Client: My target is a bacterial phasin domain-containing protein, possibly just one domain of it: MPTHAELATSLLVDAAEFFRTLAEQNEPLREQMTENANVFEQMAELLLKNPTGDLDGAKLADLAGKLLKDSATFFNTLAEQNEPIRKMMMENASVYIKIADLLMKNPLGEINAS

The starting design is a 69-residue minibinder: MSLLEKNLEIVQKLMQDPEFRKQVQDAFNRIFESEFYVLLAKVLKNGTPEDREEFKAYLKREGLIDENA

Computed backbone of the complex, before any changes:
Amino acid sequence: MPTHAELATSLLVDAAEFFRTLAEQNEPLREQMTENANVFEQMAELLLKNPTGDLDGAKLADLAGKLLKDSATFFNTLAEQNEPIRKMMMENASVYIKIADLLMKNPLGEINAS
Amino acid sequence: MSLLEKNLEIVQKLMQDPEFRKQVQDAFNRIFESEFYVLLAKVLKNGTPEDREEFKAYLKREGLIDENA
């Protein structure tokens, strides 16, 4: 069973890939979205290597949780205004929020361990 | 799992619409062009003592900092 940190890492990498895909098709945001994707991937690497670690006094789990929740807000914002992607984007945002909460509560916990 | 992968074809088609591209720009800028992301990116990219102190100060100001780093 994957840990909460392993799941969060996967979601951060998925979000990074999404930002890179958008960057390729939205030239005005290419640099900004690429940099954000790099931040997400670097946070994923740090979190996976040391799930209970800190960065400058903040828990990596809390920082990664914020990135996941901000991504969920982004997905929900696009969903609200665009019916063709609404259902799947809102479902994705819900997963990101749930994993963010589990990660911040217990980064070493496991999904469905019972 | 990766619902984002399932949406990619639809999103890529929507990106051909200038109104959708603008919505993406506005949402991204509002959420990710914040002081948090500017400072975090600096720490992760360069990691100078000045970058770290600036981020730590931000974290304290926003109530995100843990105990002594």

What is the site like?

Consultant: It is mostly helical, with aromatic and aliphatic side chains among polar and charged ones. Every structure and binding effect here is computed, not measured. Each mutant carries substitutions in the binder and is compared with the baseline, the best design so far.

Client: What's the likely effect of Phe28→Val with Phe32→Ser?

Consultant: Likely a large loss in binding. In helix 2, Phe28 lies against the target's Phe19, Leu29 and Met33, and Phe32 against its Phe19, Phe40 and Phe74. The mutant has no reliable placement, perhaps because small side chains cannot fill this hydrophobic patch.

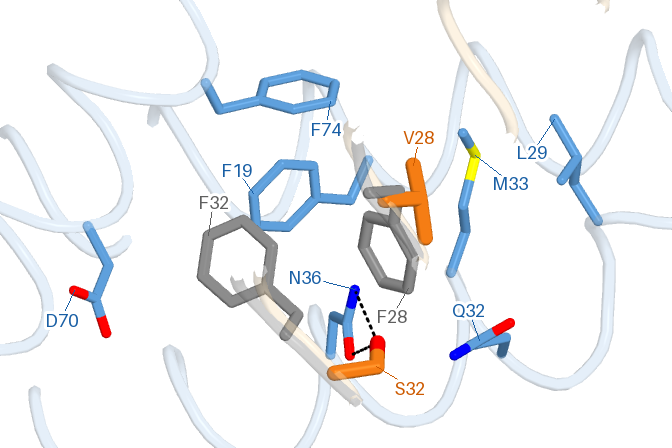
Phe28→Val and Phe32→Ser near target Phe19, Met33 and Phe74, with old side chains gray, new ones orange and target residues blue. Only one of the repeated predictions is pictured each time, with dashes for its possible hydrogen bonds; the discussion ignores those that don't recur across predictions.

Client: Does Phe28→Leu alone bind more tightly than the baseline?

Consultant: No, far less tightly in the prediction, again without a trustworthy pose. Leucine is still hydrophobic, so the ring's size or shape probably matters.

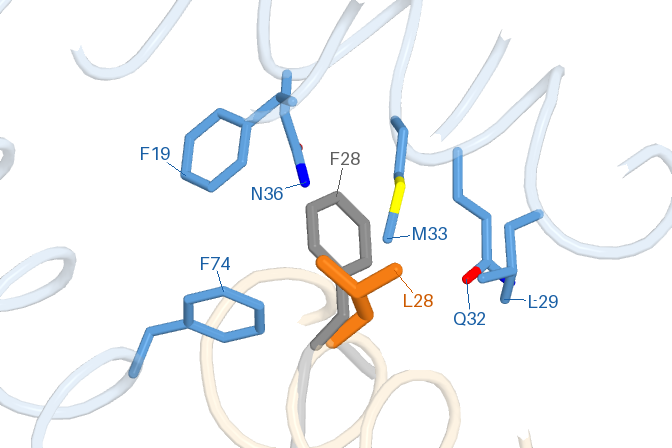
Phe28→Leu beside target Phe19, Leu29 and Met33.

Client: Does Asn7→Thr with Ile10→Leu raise, lower or preserve binding?

Consultant: It raises predicted binding, and both are carried forward. In helix 1, Thr7 keeps asparagine's contacts with target Met88 and Met89 and adds a hydrogen bond to target Asn92. Leu10, like isoleucine, rests on target Ile85. The new bond may help, but this pair alone cannot assign credit.

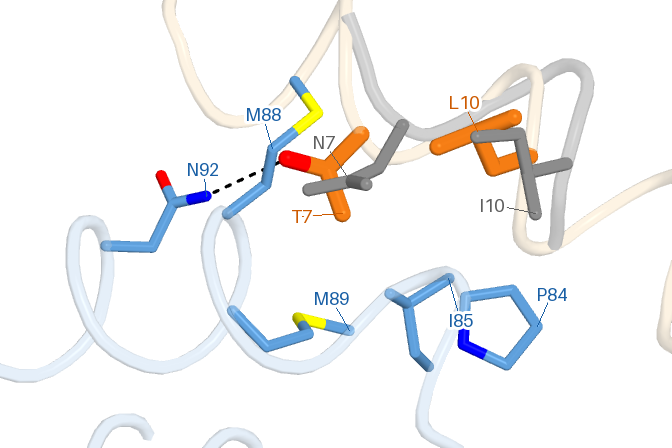
Asn7→Thr and Ile10→Leu near target Ile85, Met88 and Asn92.

Client: Would adopting Ile31→Arg improve our hit?

Consultant: No, a predicted setback. Ile31 in helix 2 touches target Asp70, Thr73 and Phe74. Arginine loses the phenylalanine, and binder Arg30 loses its hydrogen bond to target Thr77. A positive charge near aspartate apparently does not repay that.

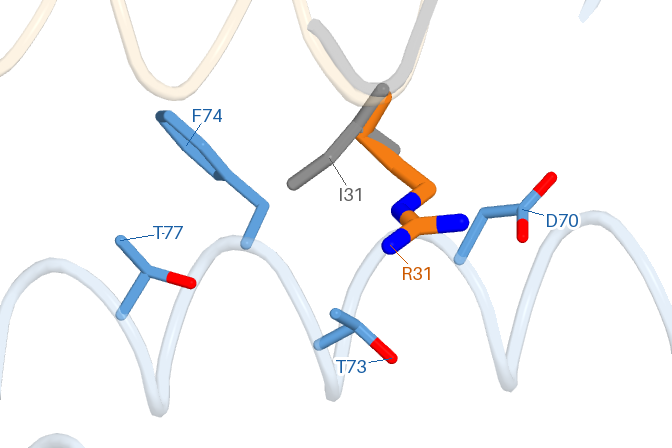
Ile31→Arg beside target Asp70, Thr73 and Phe74.

Client: What should I expect from Leu44→Phe?

Consultant: Likely no real change, so leucine stays. From helix 3 it meets target Val39, Gln42 and Met43. The ring also reaches target Leu46 and Leu55, but the backbone hydrogen bond to Gln42 disappears, possibly an even trade.

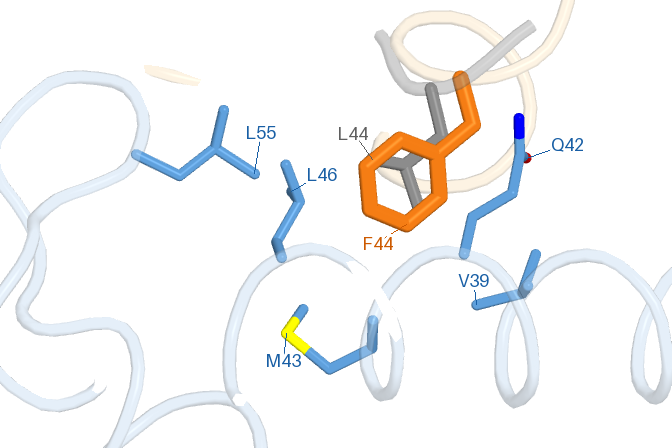
Leu44→Phe among target Gln42, Met43, Leu46 and Leu55.

Client: Does the Leu64→Tyr mutant bind more tightly?

Consultant: Yes, it is predicted to, and it becomes the baseline. This loop leucine has no lasting contact, whereas tyrosine lies against target Leu63 and Lys66, probably thanks to its longer reach. Binder Phe55 and Leu59 also gain contacts, with target Leu55 and Ala58 respectively.

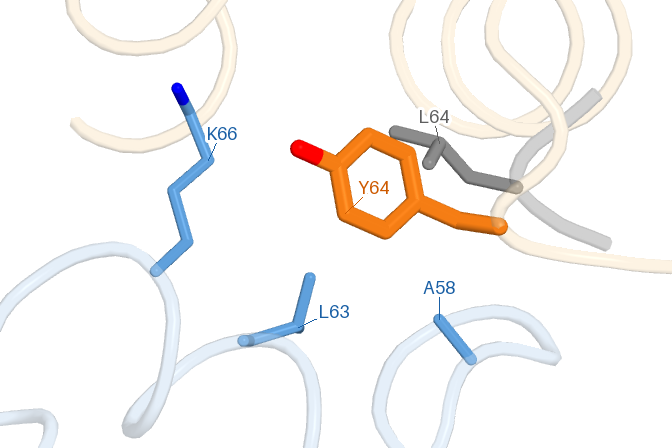
Leu64→Tyr near target Ala58, Leu63 and Lys66.

Client: Does Phe36→Leu raise, lower or preserve binding?

Consultant: It lowers computed binding. Phe36 in helix 3 spans target Leu63, Lys66 and Leu67, while leucine retains only the lysine. The ring seems necessary to cover both hydrophobic neighbors.

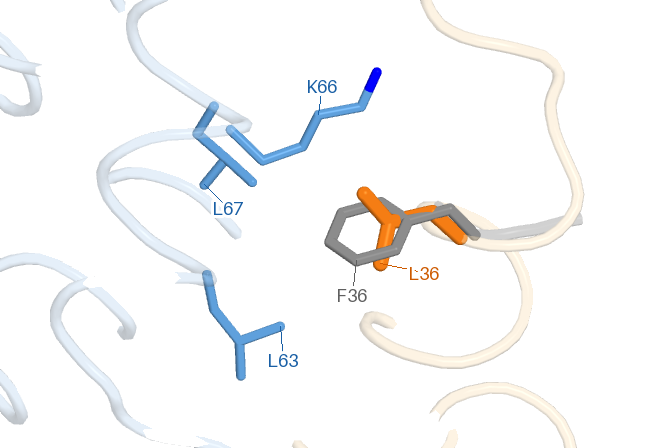
Phe36→Leu beside target Leu63, Lys66 and Leu67.

Client: Would Val11→Gly with Phe55→Asp be an improvement?

Consultant: No, a major predicted setback, and the pose shifts. Val11 in helix 1 sits against target Phe18 and Ile85; glycine merely grazes the latter. Phe55 in helix 4 meets target Leu55, Asp56 and Leu63; aspartate holds none of them. Glycine may loosen the helix and aspartate may repel the target's Asp56, but their shares cannot be separated.

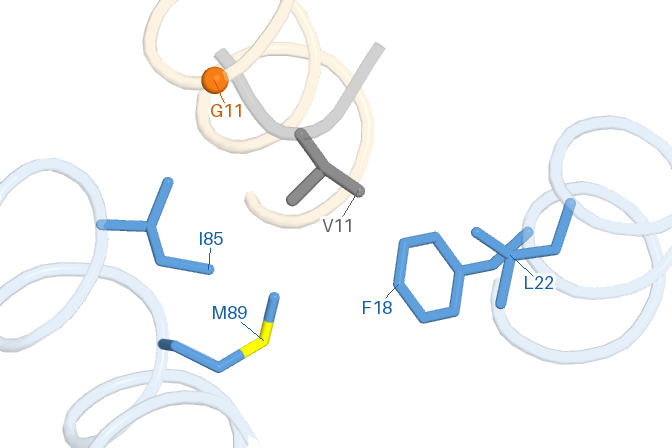
Val11→Gly near target Phe18 and Ile85.

Client: What's the likely effect of Leu4→Asn with Val11→Tyr?

Consultant: Likely little change, so neither is kept. Asparagine gives up Leu4's contacts with target Asp14, Phe18, Phe75 and Asn92, and binder Leu3 disengages too. Tyr11 keeps valine's partners and adds target Met88 and Met89, while binder Glu5 no longer sits near the like-charged Asp14. Gains may offset losses.

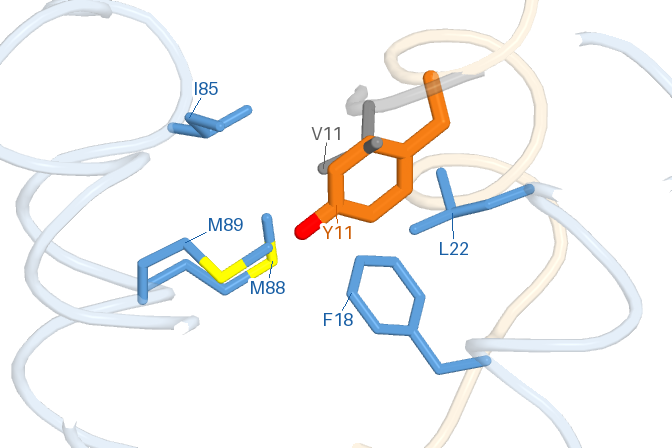
Val11→Tyr among target Phe18, Ile85, Met88 and Met89.

Client: Does Asn29→Ile give tighter binding than the baseline?

Consultant: Yes, tighter as modelled, and it is carried forward. Asparagine in helix 2 only brushes target Leu29 and Gln32. Isoleucine settles against that leucine, plausibly a better hydrophobic match, and binder Val24 gains target Leu22, although helix 1 sheds some contact.

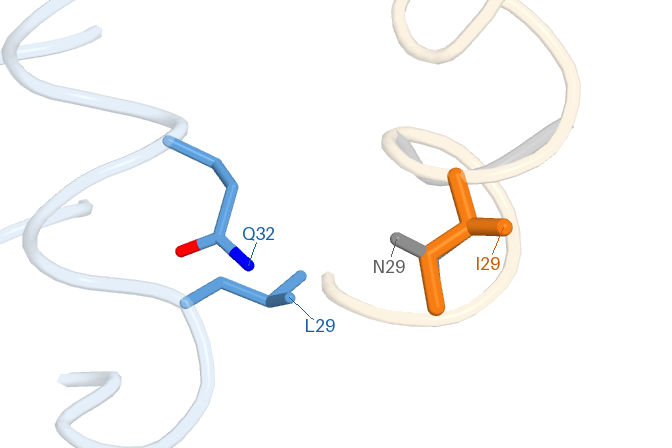
Asn29→Ile beside target Leu29 and Gln32.

Client: Does the reversal Tyr64→Leu raise, lower or preserve binding?

Consultant: It lowers predicted binding. Leucine loses target Leu63 and scarcely reaches target Lys66, supporting the idea that tyrosine's reach matters.

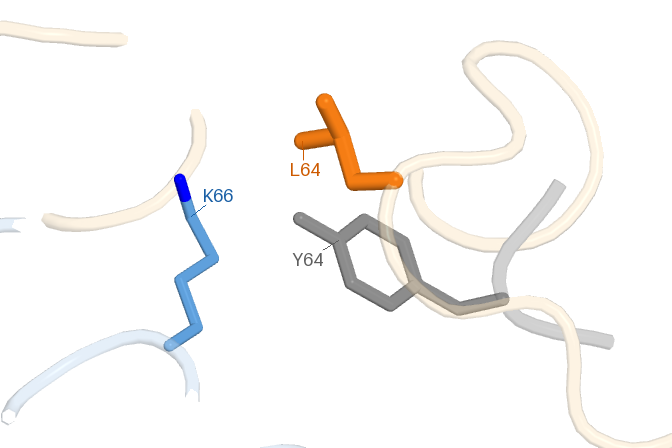
Tyr64→Leu near target Lys66, with the old binder laid onto the new pose.

Client: Would going back with Leu10→Ile improve our hit?

Consultant: No, the prediction is a lateral change, and Leu10 stays. Both touch target Ile85, and isoleucine adds target Met88 without evident benefit. This suggests Thr7 drives the earlier paired gain, though the surrounding sequence now differs.

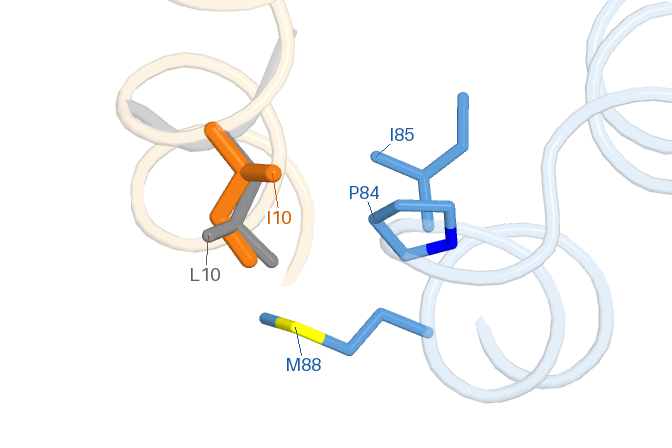
Leu10→Ile near target Pro84, Ile85 and Met88.

Client: What's expected from Val24→Asn with Ile29→Trp?

Consultant: Likely a large loss. Val24 in helix 2 nestles against target Leu22 and Leu78, whereas asparagine only skims target Asn26 and Leu78. Binder Gln23 also loses its hydrogen bonds to target Gln81 and Asn82. Tryptophan keeps target Leu29 and adds Met33. A polar group among leucines is a plausible cause, but tryptophan's bulk could contribute.

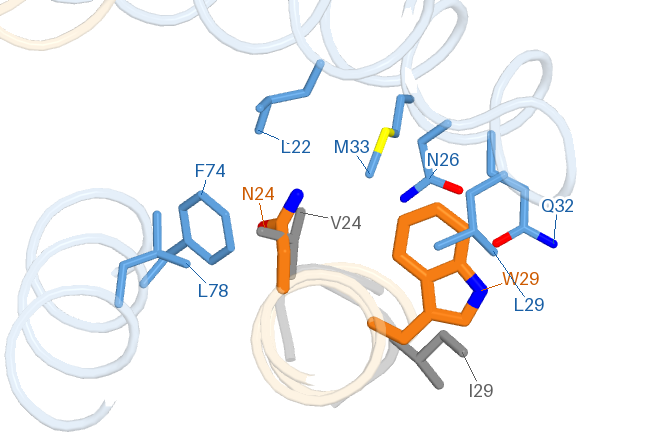
Val24→Asn and Ile29→Trp near target Leu22, Leu29, Met33 and Leu78.

Client: Does the Ile29→Met mutant bind more tightly?

Consultant: No, about as tightly in the prediction, so isoleucine stays. Both lean on target Leu29, which seems to accept either nonpolar shape.

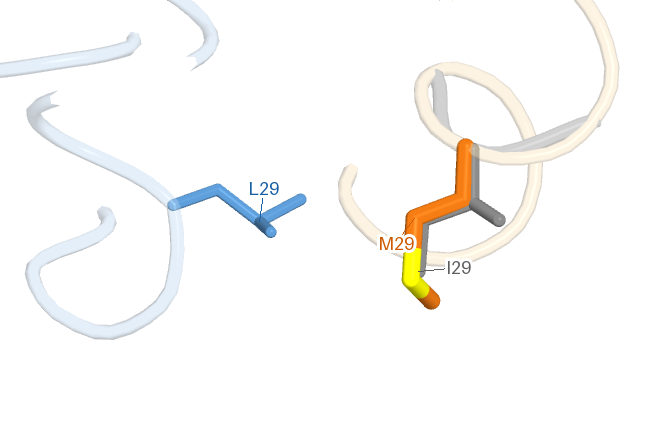
Ile29→Met beside target Leu29.

Client: Does Leu3→Tyr raise, lower or preserve binding?

Consultant: It lowers expected binding. Leu3, early in helix 1, lies against target Glu91 and Asn92, which tyrosine hardly touches. The ring may fit poorly, but the mutant with Asn4 and Tyr11 loses these contacts at no net cost, so they may not explain everything.

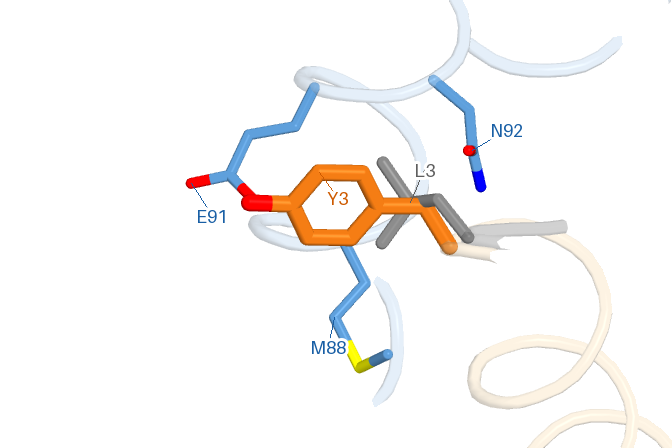
Leu3→Tyr near target Met88, Glu91 and Asn92.

Client: Would swapping in Gln12→Leu be an improvement?

Consultant: No, a predicted sideways move, so glutamine stays. From helix 1 it touches target Thr21. Leucine also reaches target Gln25, but these polar partners probably offer it little hydrophobic reward.

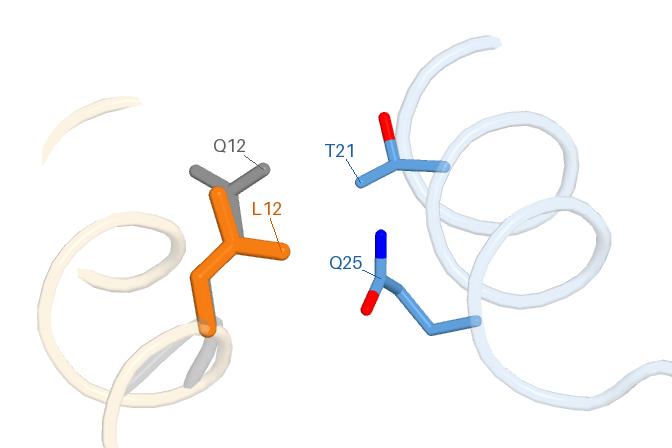
Gln12→Leu beside target Thr21 and Gln25.

Client: Which design comes out best?

Consultant: The one combining Asn7→Thr, Ile10→Leu, Asn29→Ile and Leu64→Tyr, with a confidently modelled interface and far better predicted binding than the start: MSLLEKTLELVQKLMQDPEFRKQVQDAFIRIFESEFYVLLAKVLKNGTPEDREEFKAYLKREGYIDENA

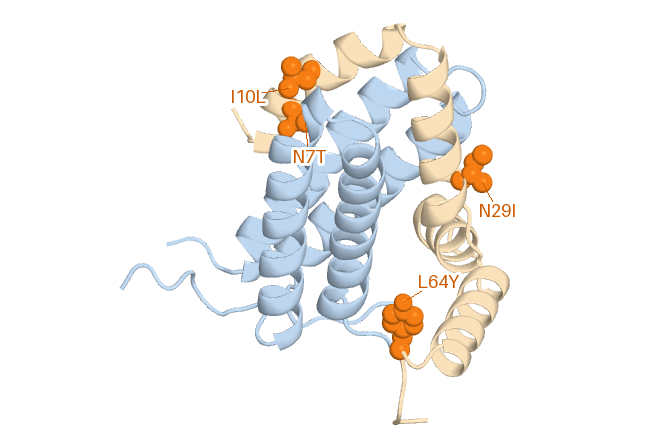
The final complex, with the target pale blue, the binder pale orange and side chains that differ from the start as orange spheres.

Client: So what does this target want from a binder?

Consultant: The predictions favor an aromatic center: binder Phe28 against the target's Phe19 patch, probably with Phe32, which is never changed alone. They also favor Phe36 and Tyr64 against target Leu63 and Lys66. Around those rings, they prefer Ile31, isoleucine or methionine at 29, leucine over tyrosine at 3, and probably a hydrogen-bonding threonine at 7. Hydrophobic side chains at binder positions 11, 24 and 55 look worth keeping, though that evidence comes from paired substitutions. Positions 10, 12 and 44 tolerate the alternatives tried, and extra contact there brings no clear gain. The predictions argue against shrinking the central rings or putting polar or charged groups where the binder's middle meets the target's leucines and phenylalanines.